# How a Nanobody Reads a Shallow, Mixed Surface on an SCP-like Domain

The target is an SCP-like extracellular domain from Nostocales. The surface the binder covers is a patchwork. One helix offers Met67, Val68, Asp69 and Arg72, with Leu66 just before it. A second helix presents Gly104, His105, Gln107 and Asn108. Between Arg79 and Ile85 runs a strand with exposed backbone, and His59, Asp111 and Phe114 sit in loops. Greasy patches thus lie close to polar and charged groups.

Target sequence: MILIFQFLGDCWFHLILFKQPLNNERFRAGLSLLRLNSKLIAAAQAHSNDMARHNRLSHTGSDGSLMVDRMRRYGYNYRWAGENIAYGQTSAQEVMQSWMNSAGHRQNILDPNFRDVGIAYAYGNTFYWTQNFGA

The binder is a nanobody, numbered sequentially, as is the target. Its third loop, CDR3, receives most of the swaps below. Structures and outcomes alike are computed by a model, not measured in a laboratory. The starting design has no reliably modelled placement on the target.

Starting design: DVQLVESGGGLVQAGGSLGLSCAASGTSIIGNYMGWYRQAPGKQREMVATSDRGGKLTYADSAKGRFTISRDNAKNTVYLQMNSLKPEDTAVYYCNYLDFRSPDSARAYWGQGTQVTVSS

Here is the predicted structure of the unmutated complex.
């Protein structure tokens, strides 16, 4: 419903803007498209909040957790897992561009084993971004 | 391609000991997170022990004082020594490797698992 898109807030549009450019890159590479997953979004949001609260870019949360621990905490039963993080970018388009221009981050985005994705951000001394992949 | 192969599982009596091995290929364990997780029937997979990039060890409360994670970098192998085993330790044990493809990109790999059964 087009009218629903116009009245939802930035969060819904943010998720759509991330998913579509990511899946365009996967389509060009001949890969299956990723689905947004609410559990991965929650895990990504929790980690973005933690990094922003501590003004620190790290895969390790302040509680010592790794991405796989956070995914489990939010109920995502993974066989495959991946994580991209970033800070400083001020839009979904900018962070997606930065990730695609980085070989390590691109490898996660184009990994043929993933089926699900969650993306979130939080503001601290700058924006902190988390992209979690699963299958 | 990264592969992790667990071995050393089996049947053991309560109070006994068992040593698990995880041989990695297609990557180096040096400077990377390694871990052991387990999954009992009908339960979610849980962390047992991890060794971070700097060699810091972390254990689940259920494993502290009984289990020891270690590495042999020359053999590209991670170990889990399990002592004072209880029937509650019965599970499939999985080796976990966290590849930091760059400082801000990571990917997890799992082995196929090895069954540990502790009889009373």
């Amino acid at each position: 419903m087009i009218l629903i898109f116009q009245f939802l807030g930035d969060c819904w549009f943010h998720l759509i803007l991330f998913k579509q450019p990511l899946n365009n890159e996967r389509f060009r590479a001949g890969l299956s498209l990723l689905r947004l997953n609410s559990k991965l979004i929650a895990a990504a949001q929790a980690h973005s909040n933690d990094m922003a609260r501590h003004n620190r870019l790290s895969h390790t949360g302040s509680d010592g957790s790794l991405m796989v621990d956070r995914m489990r905490r939010y109920g995502y039963n993974y066989r495959w897992a991946g994580e991209n993080i970033a800070y400083g970018q001020t839009s979904a388009q900018e962070v997606m561009q930065s990730w695609m221009n980085s070989a390590g981050h691109r490898q996660n985005i184009l990994d043929p084993n993933f089926r699900d994705v969650g993306i979130a951000y939080a503001y601290g001394n700058t924006f902190y971004w988390t992209q979690n992949f699963g299958a | 391609d990264v592969q992790l192969v667990e071995s050393g599982g089996g049947l053991v009596q309560a109070g006994g000991s068992l040593g698990l091995s995880c041989a990695a290929s297609g990557t180096s364990i040096i400077g990377n997170y390694m871990g052991w997780y387990r999954q009992a029937p009908g339960k979610q997979r849980e962390m047992v022990a991890t060794s971070d990039r700097g060699g810091k060890l972390t254990y689940a409360d259920s494993a502290k004082g009984r289990f020891t994670i270690s590495r042999d970098n020359a053999k590209n192998t991670v170990y889990l020594q399990m002592n004072s085993l209880k029937p509650e330790d019965t599970a499939v044990y999985y080796c976990n490797y966290l590849d930091f493809r760059s400082p801000d990109s990571a990917r997890a790999y799992w082995g196929q698992g090895t069954q540990v059964t502790v009889s009373s």

## 1. Phe100Tyr, Arg107His and Ala108Ile

Once Phe100Tyr, Arg107His and Ala108Ile are made, the binder is predicted to grip the target more loosely than the working design does. All three positions lie in CDR3. The swaps add a hydroxyl to an aromatic ring, replace a charged arginine with histidine, and enlarge a small alanine. Neither version has a dependable pose, so contacts cannot explain the decline. The starting design stays in place.

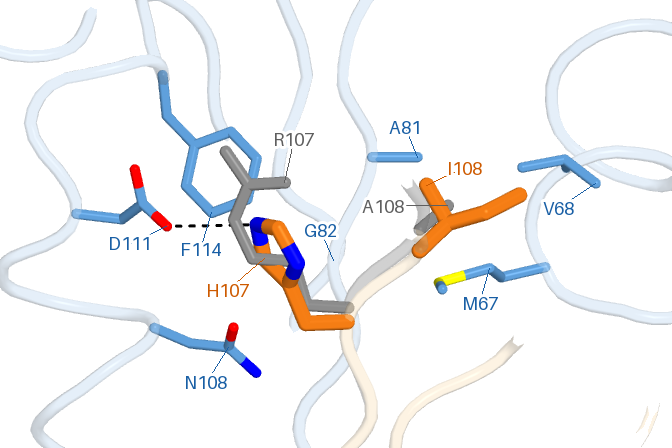
Arg107His and Ala108Ile near the target's Met67, Ala81, Asp111 and Phe114, with old side chains gray, new ones orange and target residues blue. Throughout, dashed lines are the polar contacts of just the one model drawn; only those that persist from model to model count as bonds in the text.

## 2. Tyr33His, Phe100Arg and Ser105Asp

The binder is changed by Tyr33His in CDR1 and by Phe100Arg and Ser105Asp in CDR3. What follows for binding is a predicted impairment. Two aromatic side chains give way to more polar ones, and a small serine becomes an acid. Again no trustworthy pose exists before or after, so the cause stays open. The starting design is kept.

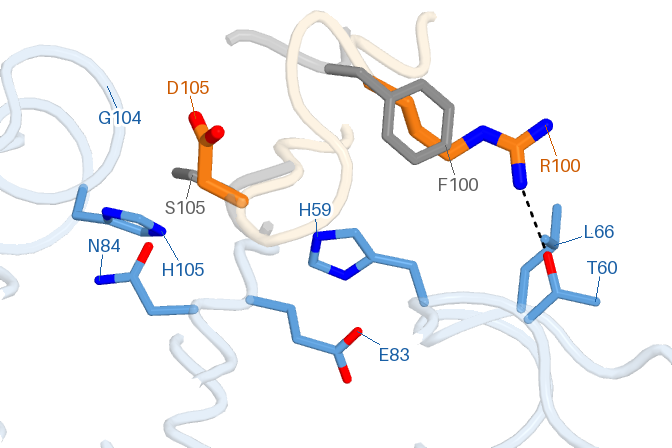
Phe100Arg and Ser105Asp near the target's His59, Leu66, Gly104 and His105.

## 3. Ser102Thr, Asp104Ser and Ala106Leu

Applied to the working design, Ser102Thr, Asp104Ser and Ala106Leu together are predicted to favor binding by a wide margin. A usable pose now appears. Thr102 makes only slight contact with the target's His59 and His105. Ser104 packs against Ile85 and hydrogen-bonds to His105, while its backbone pairs with that of Ile85. Leu106 rests on His59 and Met67, and its backbone bonds to Glu83 and Asn108. Leucine's greasy bulk probably suits Met67, but the three swaps are not separated. All three carry forward.

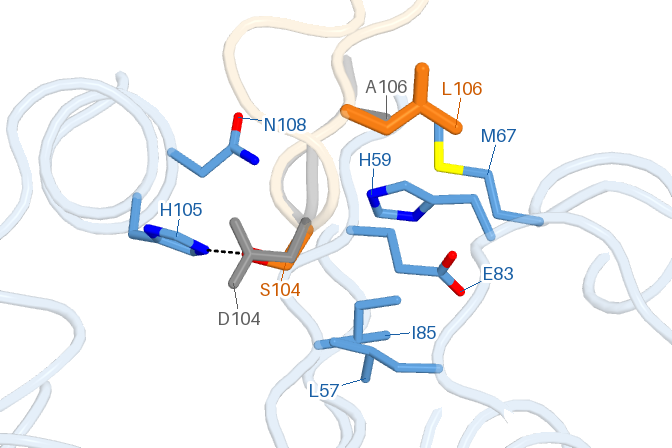
Asp104Ser and Ala106Leu near the target's His59, Met67, Glu83, Ile85 and His105.

## 4. Arg101Ile

Following Arg101Ile, the target is predicted to be bound about as well as by the working design. Arg101, in CDR3, packs against Gly104 and Gln107 and hydrogen-bonds to Gln107 and Asn108. Ile101 keeps only the packing on Gly104, and neighboring Ser105 loses its bonds to Asn84, Gly104 and Asn108. Elsewhere, Tyr109 gains packing on Trp80, and Trp110 gains hydrogen bonds to Tyr78 and Arg79. These gains may offset the losses. Arg101 stays.

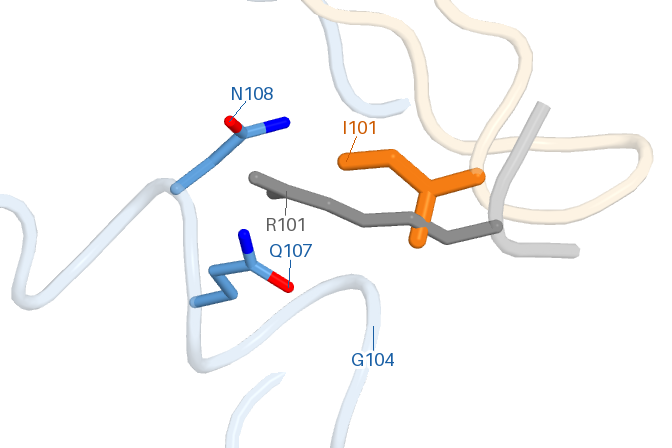
Arg101Ile beside the target's Gly104, Gln107 and Asn108.

## 5. Ser105Gln

When Ser105Gln is introduced into the working design, predicted binding declines sharply. Ser105 sits in CDR3 against the second helix. Its side chain hydrogen-bonds to Asn84, Asn108 and the backbone of Gly104, its backbone bonds to His59, and it packs on His105. With glutamine the model finds no convincing pose. Glutamine is also polar, so its greater size is the likelier problem. Ser105 is retained.

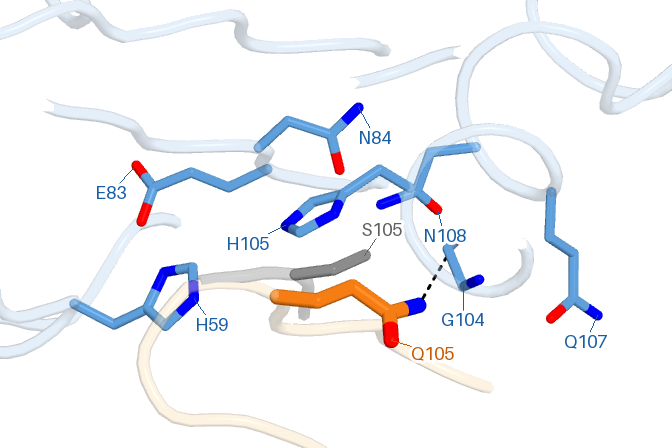
Ser105Gln among the target's His59, Asn84, Gly104, His105 and Asn108.

## 6. Ser104Phe

Flag on Ser104Phe: possible affinity loss, and a large one by prediction. Ser104 is the CDR3 residue that pairs backbone to backbone with Ile85, packs on it, and hydrogen-bonds to His105 through both backbone and side chain. Phenylalanine leaves no clear placement. It is much bulkier and has no hydroxyl, so it probably cannot replace what serine does here. The working design is unchanged.

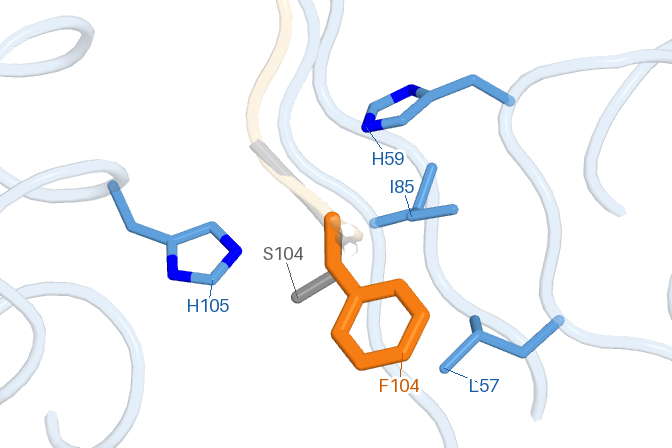
Ser104Phe near the target's Leu57, His59, Ile85 and His105.

## 7. Thr102Ser, Pro103Leu and Ala108Ser

Once Thr102Ser, Pro103Leu and Ala108Ser are made, the binder is expected to grip the target more loosely than the working design does. Residues 102 and 103 touch the target only lightly, both before and after. Ser108 keeps alanine's backbone pairing with Ala81 and adds packing and a side-chain hydrogen bond there. Arg101 loses its packing on Gln107, while Ser105 and Arg107 gain packing on Gly104 and Trp80. On balance the contacts do not account for the decline. None of the three is kept.

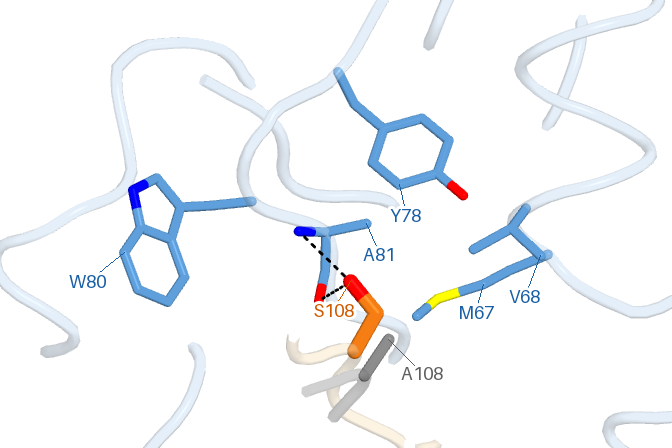
Ala108Ser near the target's Val68, Tyr78, Trp80 and Ala81.

## 8. Arg101Asn

The binder is changed by Arg101Asn. What follows for binding is a severe predicted impairment. Arg101 packs on Gly104 and Gln107 and hydrogen-bonds to Gln107 and Asn108; with asparagine, no firm pose remains. Isoleucine was tolerated at this position, so losing arginine's charge cannot be the whole story. Asparagine may be too short to match arginine's reach and too polar to match isoleucine's greasy contact. Arg101 stays.

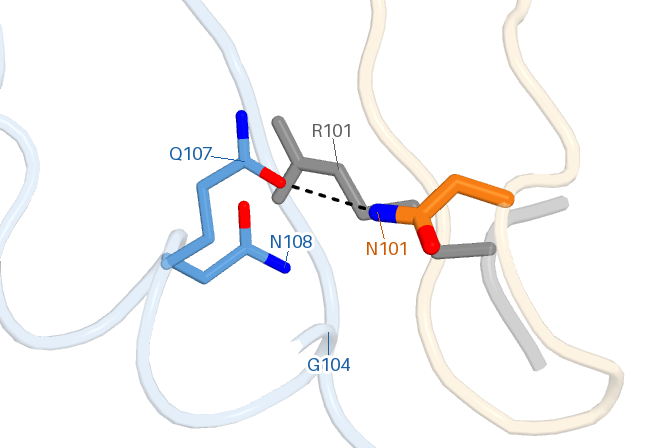
Arg101Asn beside the target's Gly104, Gln107 and Asn108.

## 9. Phe100Tyr, Arg101Lys and Arg107His

Applied to the working design, Phe100Tyr, Arg101Lys and Arg107His are predicted to disfavor binding. Tyr100 still packs on His59, as Phe100 does. Lys101 makes only light contact with Gly104 and Gln107, without arginine's hydrogen bonds. His107 still packs on Phe114 but exchanges a salt bridge with Asp111 for a hydrogen bond. Weaker charge pairing with that acid may contribute, though the swaps are not tested apart. All three are dropped.

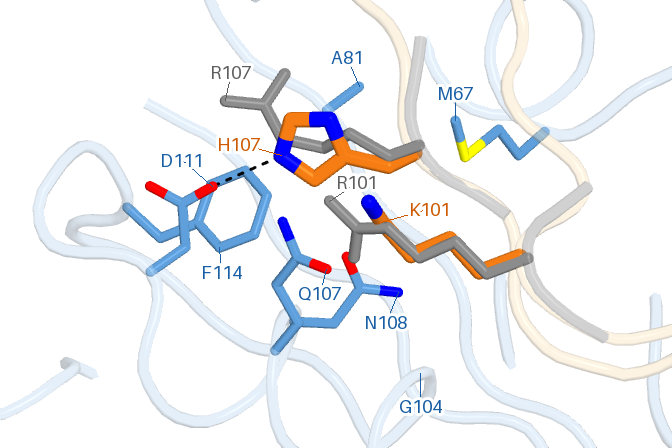
Arg101Lys and Arg107His near the target's Gly104, Gln107, Asp111 and Phe114.

## 10. Leu106Lys

Following Leu106Lys, the target is predicted to be bound far worse than by the working design. Leu106 lies in CDR3 over His59 and Met67, with backbone hydrogen bonds to Glu83 and Asn108. Lysine yields no reliable pose. The likely reason is the cost of placing a charged side chain where a greasy one rests on Met67. Leu106 remains.

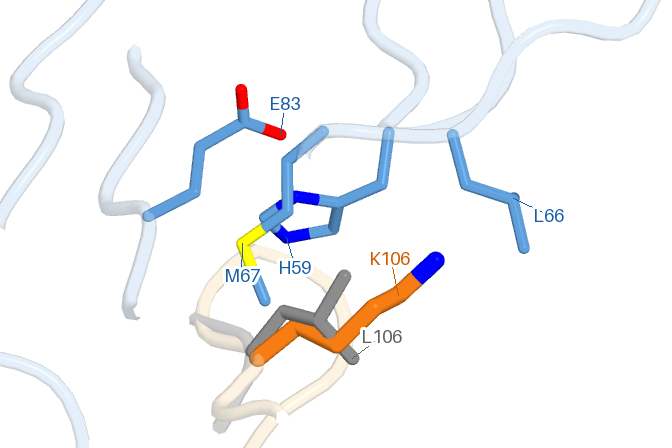
Leu106Lys near the target's His59, Leu66, Met67 and Glu83.

## 11. Tyr33Val, Ser104Lys and Leu106Thr

When Tyr33Val, Ser104Lys and Leu106Thr are introduced into the working design, predicted binding falls steeply. Tyr33, in CDR1, packs on Leu66. Ser104 bonds to Ile85 and His105, and Leu106 covers His59 and Met67. The changed binder has no settled pose. Valine and threonine offer less surface than the residues they replace, and lysine brings bulk and charge, but the damage cannot be assigned to any one swap. None is adopted.

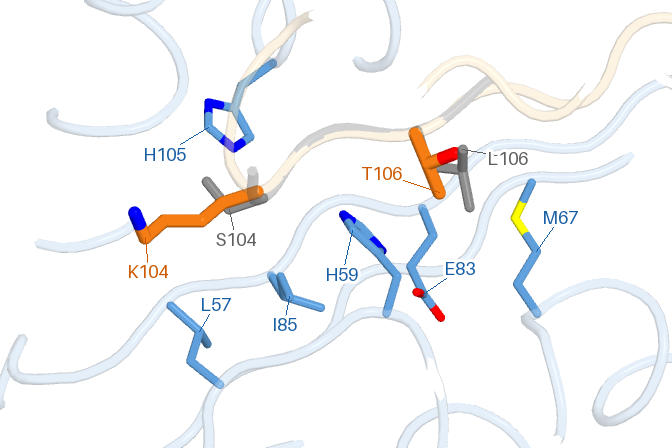
Ser104Lys and Leu106Thr near the target's His59, Met67, Ile85 and His105.

## 12. Leu98Phe

Flag on Leu98Phe: possible affinity gain, by prediction a clear one. Leu98, near the start of CDR3, packs on Leu66 alone. Phe98 reaches across Leu66, Met67 and Val68, and Glu46 in the framework gains a salt bridge with Arg72. The larger aromatic side chain probably covers more of this greasy patch. Phe98 joins the working design.

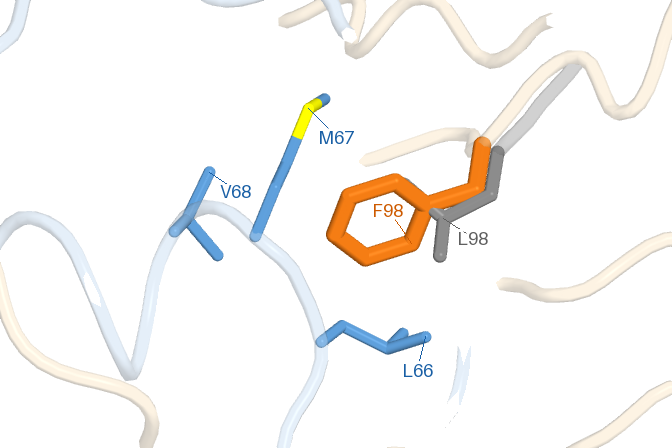
Leu98Phe against the target's Leu66, Met67 and Val68.

## 13. Arg101Ile

Once Arg101Ile is made, now beside Phe98, the binder is predicted to grip the target about as tightly as the working design does. Ile101 keeps the packing on Gly104 and Gln107 but gives up the hydrogen bonds to Gln107 and Asn108. Ser105 again loses its bonds to Asn84, Gly104 and Asn108, while Gln44 gains one to Asn77. Greasy packing may roughly make up for the lost polar contacts. Arg101 is kept for now.

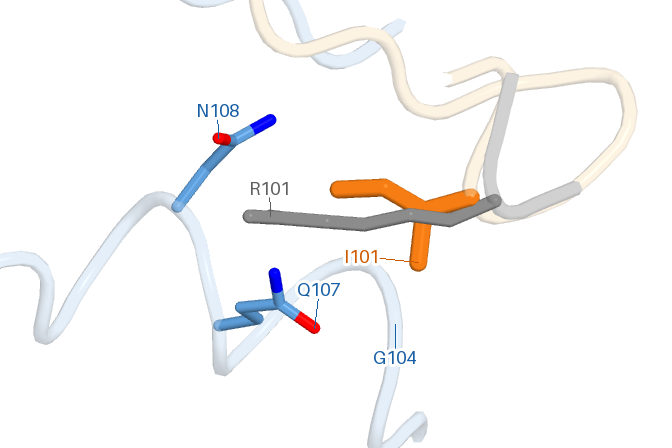
Arg101Ile, in the presence of Phe98, beside the target's Gly104, Gln107 and Asn108.

## 14. Gly54Glu, Phe100Trp and Arg101Ile

The binder is changed by Gly54Glu in CDR2 and by Phe100Trp and Arg101Ile in CDR3. What follows for binding is a clear predicted enhancement. Glu54, like Gly54, has no steady contact with the target. Trp100 keeps the packing on His59 and extends it to Leu66. Ile101 packs on Gly104 and Gln107, with the same loss of hydrogen bonds as before. Arg101Ile alone is roughly neutral, so the gain probably involves tryptophan's larger aromatic surface, Glu54, or both. All three swaps enter the working design.

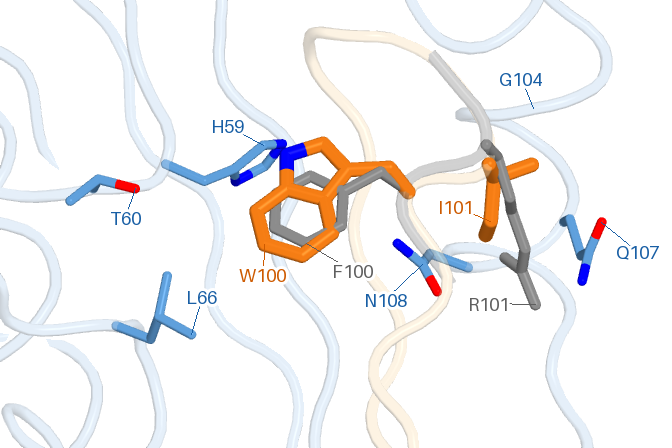
Phe100Trp and Arg101Ile near the target's His59, Leu66, Gly104 and Gln107.

## 15. Thr102Ile, Pro103Val and Leu106Arg

Applied to the working design, Thr102Ile, Pro103Val and Leu106Arg are predicted to disfavor binding strongly. Thr102 and Pro103 touch the target only lightly, whereas Leu106 packs on His59 and Met67 and bonds through its backbone to Glu83 and Asn108. Afterward no pose is dependable. Arginine's charge is probably ill suited to the greasy contact with Met67, though the other two swaps may also matter. The working design stands.

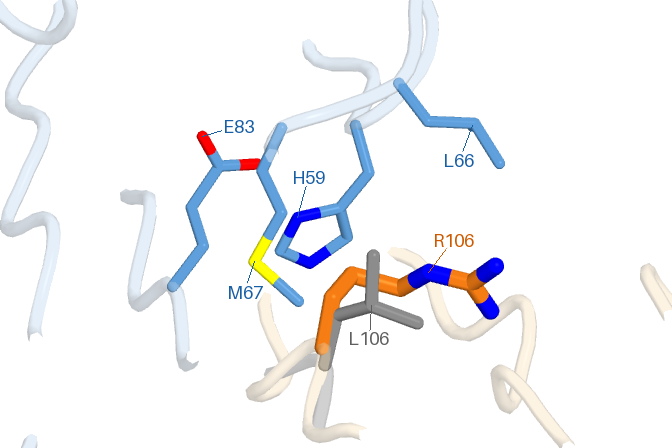
Leu106Arg near the target's His59, Leu66, Met67 and Glu83.

## 16. Tyr33Phe, Ile101Phe and Ser105Arg

Following Tyr33Phe, Ile101Phe and Ser105Arg, the target is predicted to be bound much worse than by the working design. Beforehand, Tyr33 packs on Leu66, Ile101 on Gly104 and Gln107, and Ser105 on His105, with a backbone hydrogen bond to His59. Afterward the model offers no secure pose. Arginine's size at 105 is a plausible cause, but the swaps are not isolated. All are discarded.

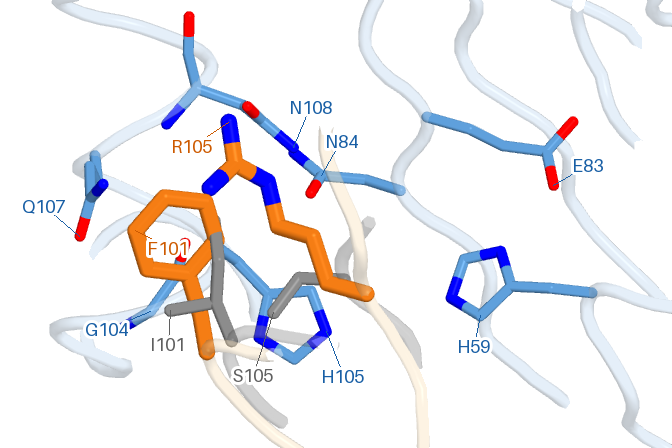
Ile101Phe and Ser105Arg, laid onto the earlier design's pose, near the target's His59, Gly104, His105 and Gln107.

## 17. Asn32Gln, Phe98Leu and Ile101Lys

When Asn32Gln, Phe98Leu and Ile101Lys are introduced into the working design, predicted binding declines. Residue 32, in CDR1, has no steady contact either way. Leu98 merely grazes Leu66, where Phe98 packs on Leu66, Met67 and Val68. Lys101 keeps isoleucine's packing and adds a hydrogen bond to Gln107. Framework contacts from Tyr37, Gln44 and Arg45 to Val68, Arg72 and Tyr78 disappear, while Thr102 gains packing on His105. The smaller side chain at 98 probably contributes. None is kept.

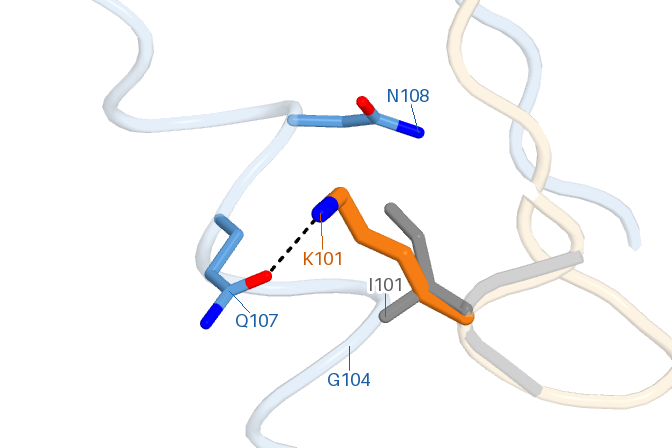
Ile101Lys beside the target's Gly104, Gln107 and Asn108.

## 18. Phe98Leu, Ile101Arg and Leu106Ala

Flag on Phe98Leu, Ile101Arg and Leu106Ala: possible affinity loss, predicted to be large. Leu98 packs on Leu66 alone. Ala106 keeps the backbone bonds to Glu83 and Asn108 and the packing on His59, but loses Met67. Arg101 regains hydrogen bonds to Gln107 and Asn108, Ser105 regains its bonds to Asn84 and Gly104, and Tyr37 bonds to Asp69. Gln44 and Arg45 lose contacts with Arg72 and Tyr78. Lost greasy coverage probably outweighs the polar gains. The working design is unchanged.

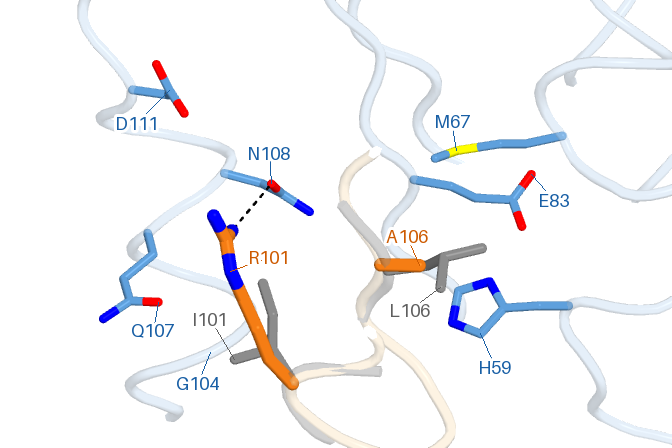
Ile101Arg and Leu106Ala near the target's His59, Met67, Gly104, Gln107 and Asn108.

## The resulting design

The best design by prediction is the one carrying Gly54Glu, Leu98Phe, Phe100Trp, Arg101Ile, Ser102Thr, Asp104Ser and Ala106Leu. It is predicted to bind far better than the starting design, and its modelled interface earns moderate confidence.

Final design: DVQLVESGGGLVQAGGSLGLSCAASGTSIIGNYMGWYRQAPGKQREMVATSDREGKLTYADSAKGRFTISRDNAKNTVYLQMNSLKPEDTAVYYCNYFDWITPSSLRAYWGQGTQVTVSS

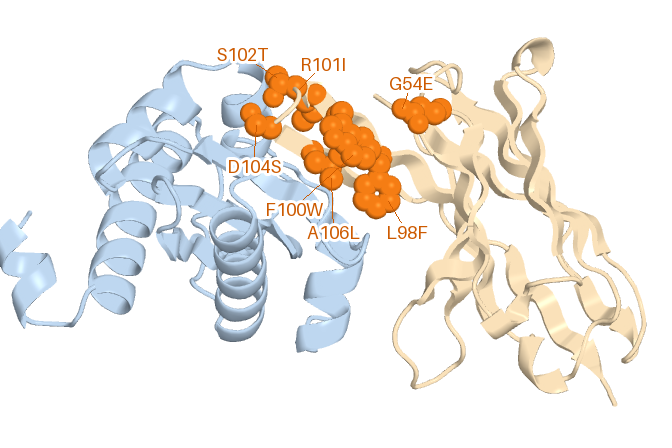
The whole final complex, with the target pale blue, the binder pale orange, and the side chains that differ from the start shown as orange spheres.

## What this target wants from a binder

The predictions favor a CDR3 that is greasy at some positions and small and polar at others. At 98, a large aromatic side chain suits Leu66, Met67 and Val68: phenylalanine beats leucine when tested alone. At 106, leucine suits His59 and Met67. Lysine there is strongly disfavored by itself, and threonine, arginine and alanine all appear in losing combinations. Tryptophan at 100 is promising over His59 and Leu66, but its benefit is not separated from that of Glu54.

Serine is the side chain to keep at 104 and 105, where the loop meets Ile85, His59 and His105. Phenylalanine at 104 and glutamine at 105 each cost heavily alone, and the other replacements tried after a pose emerged fare no better in combination.

Position 101 accepts arginine or isoleucine about equally, but not asparagine. Arg107 is worth keeping for its salt bridge with Asp111, and Tyr33 for its packing on Leu66, though both were changed only alongside other residues. Above all, the predictions advise against putting charge over Met67 or bulk in place of the two serines, and against judging a swap by its hydrogen bonds alone.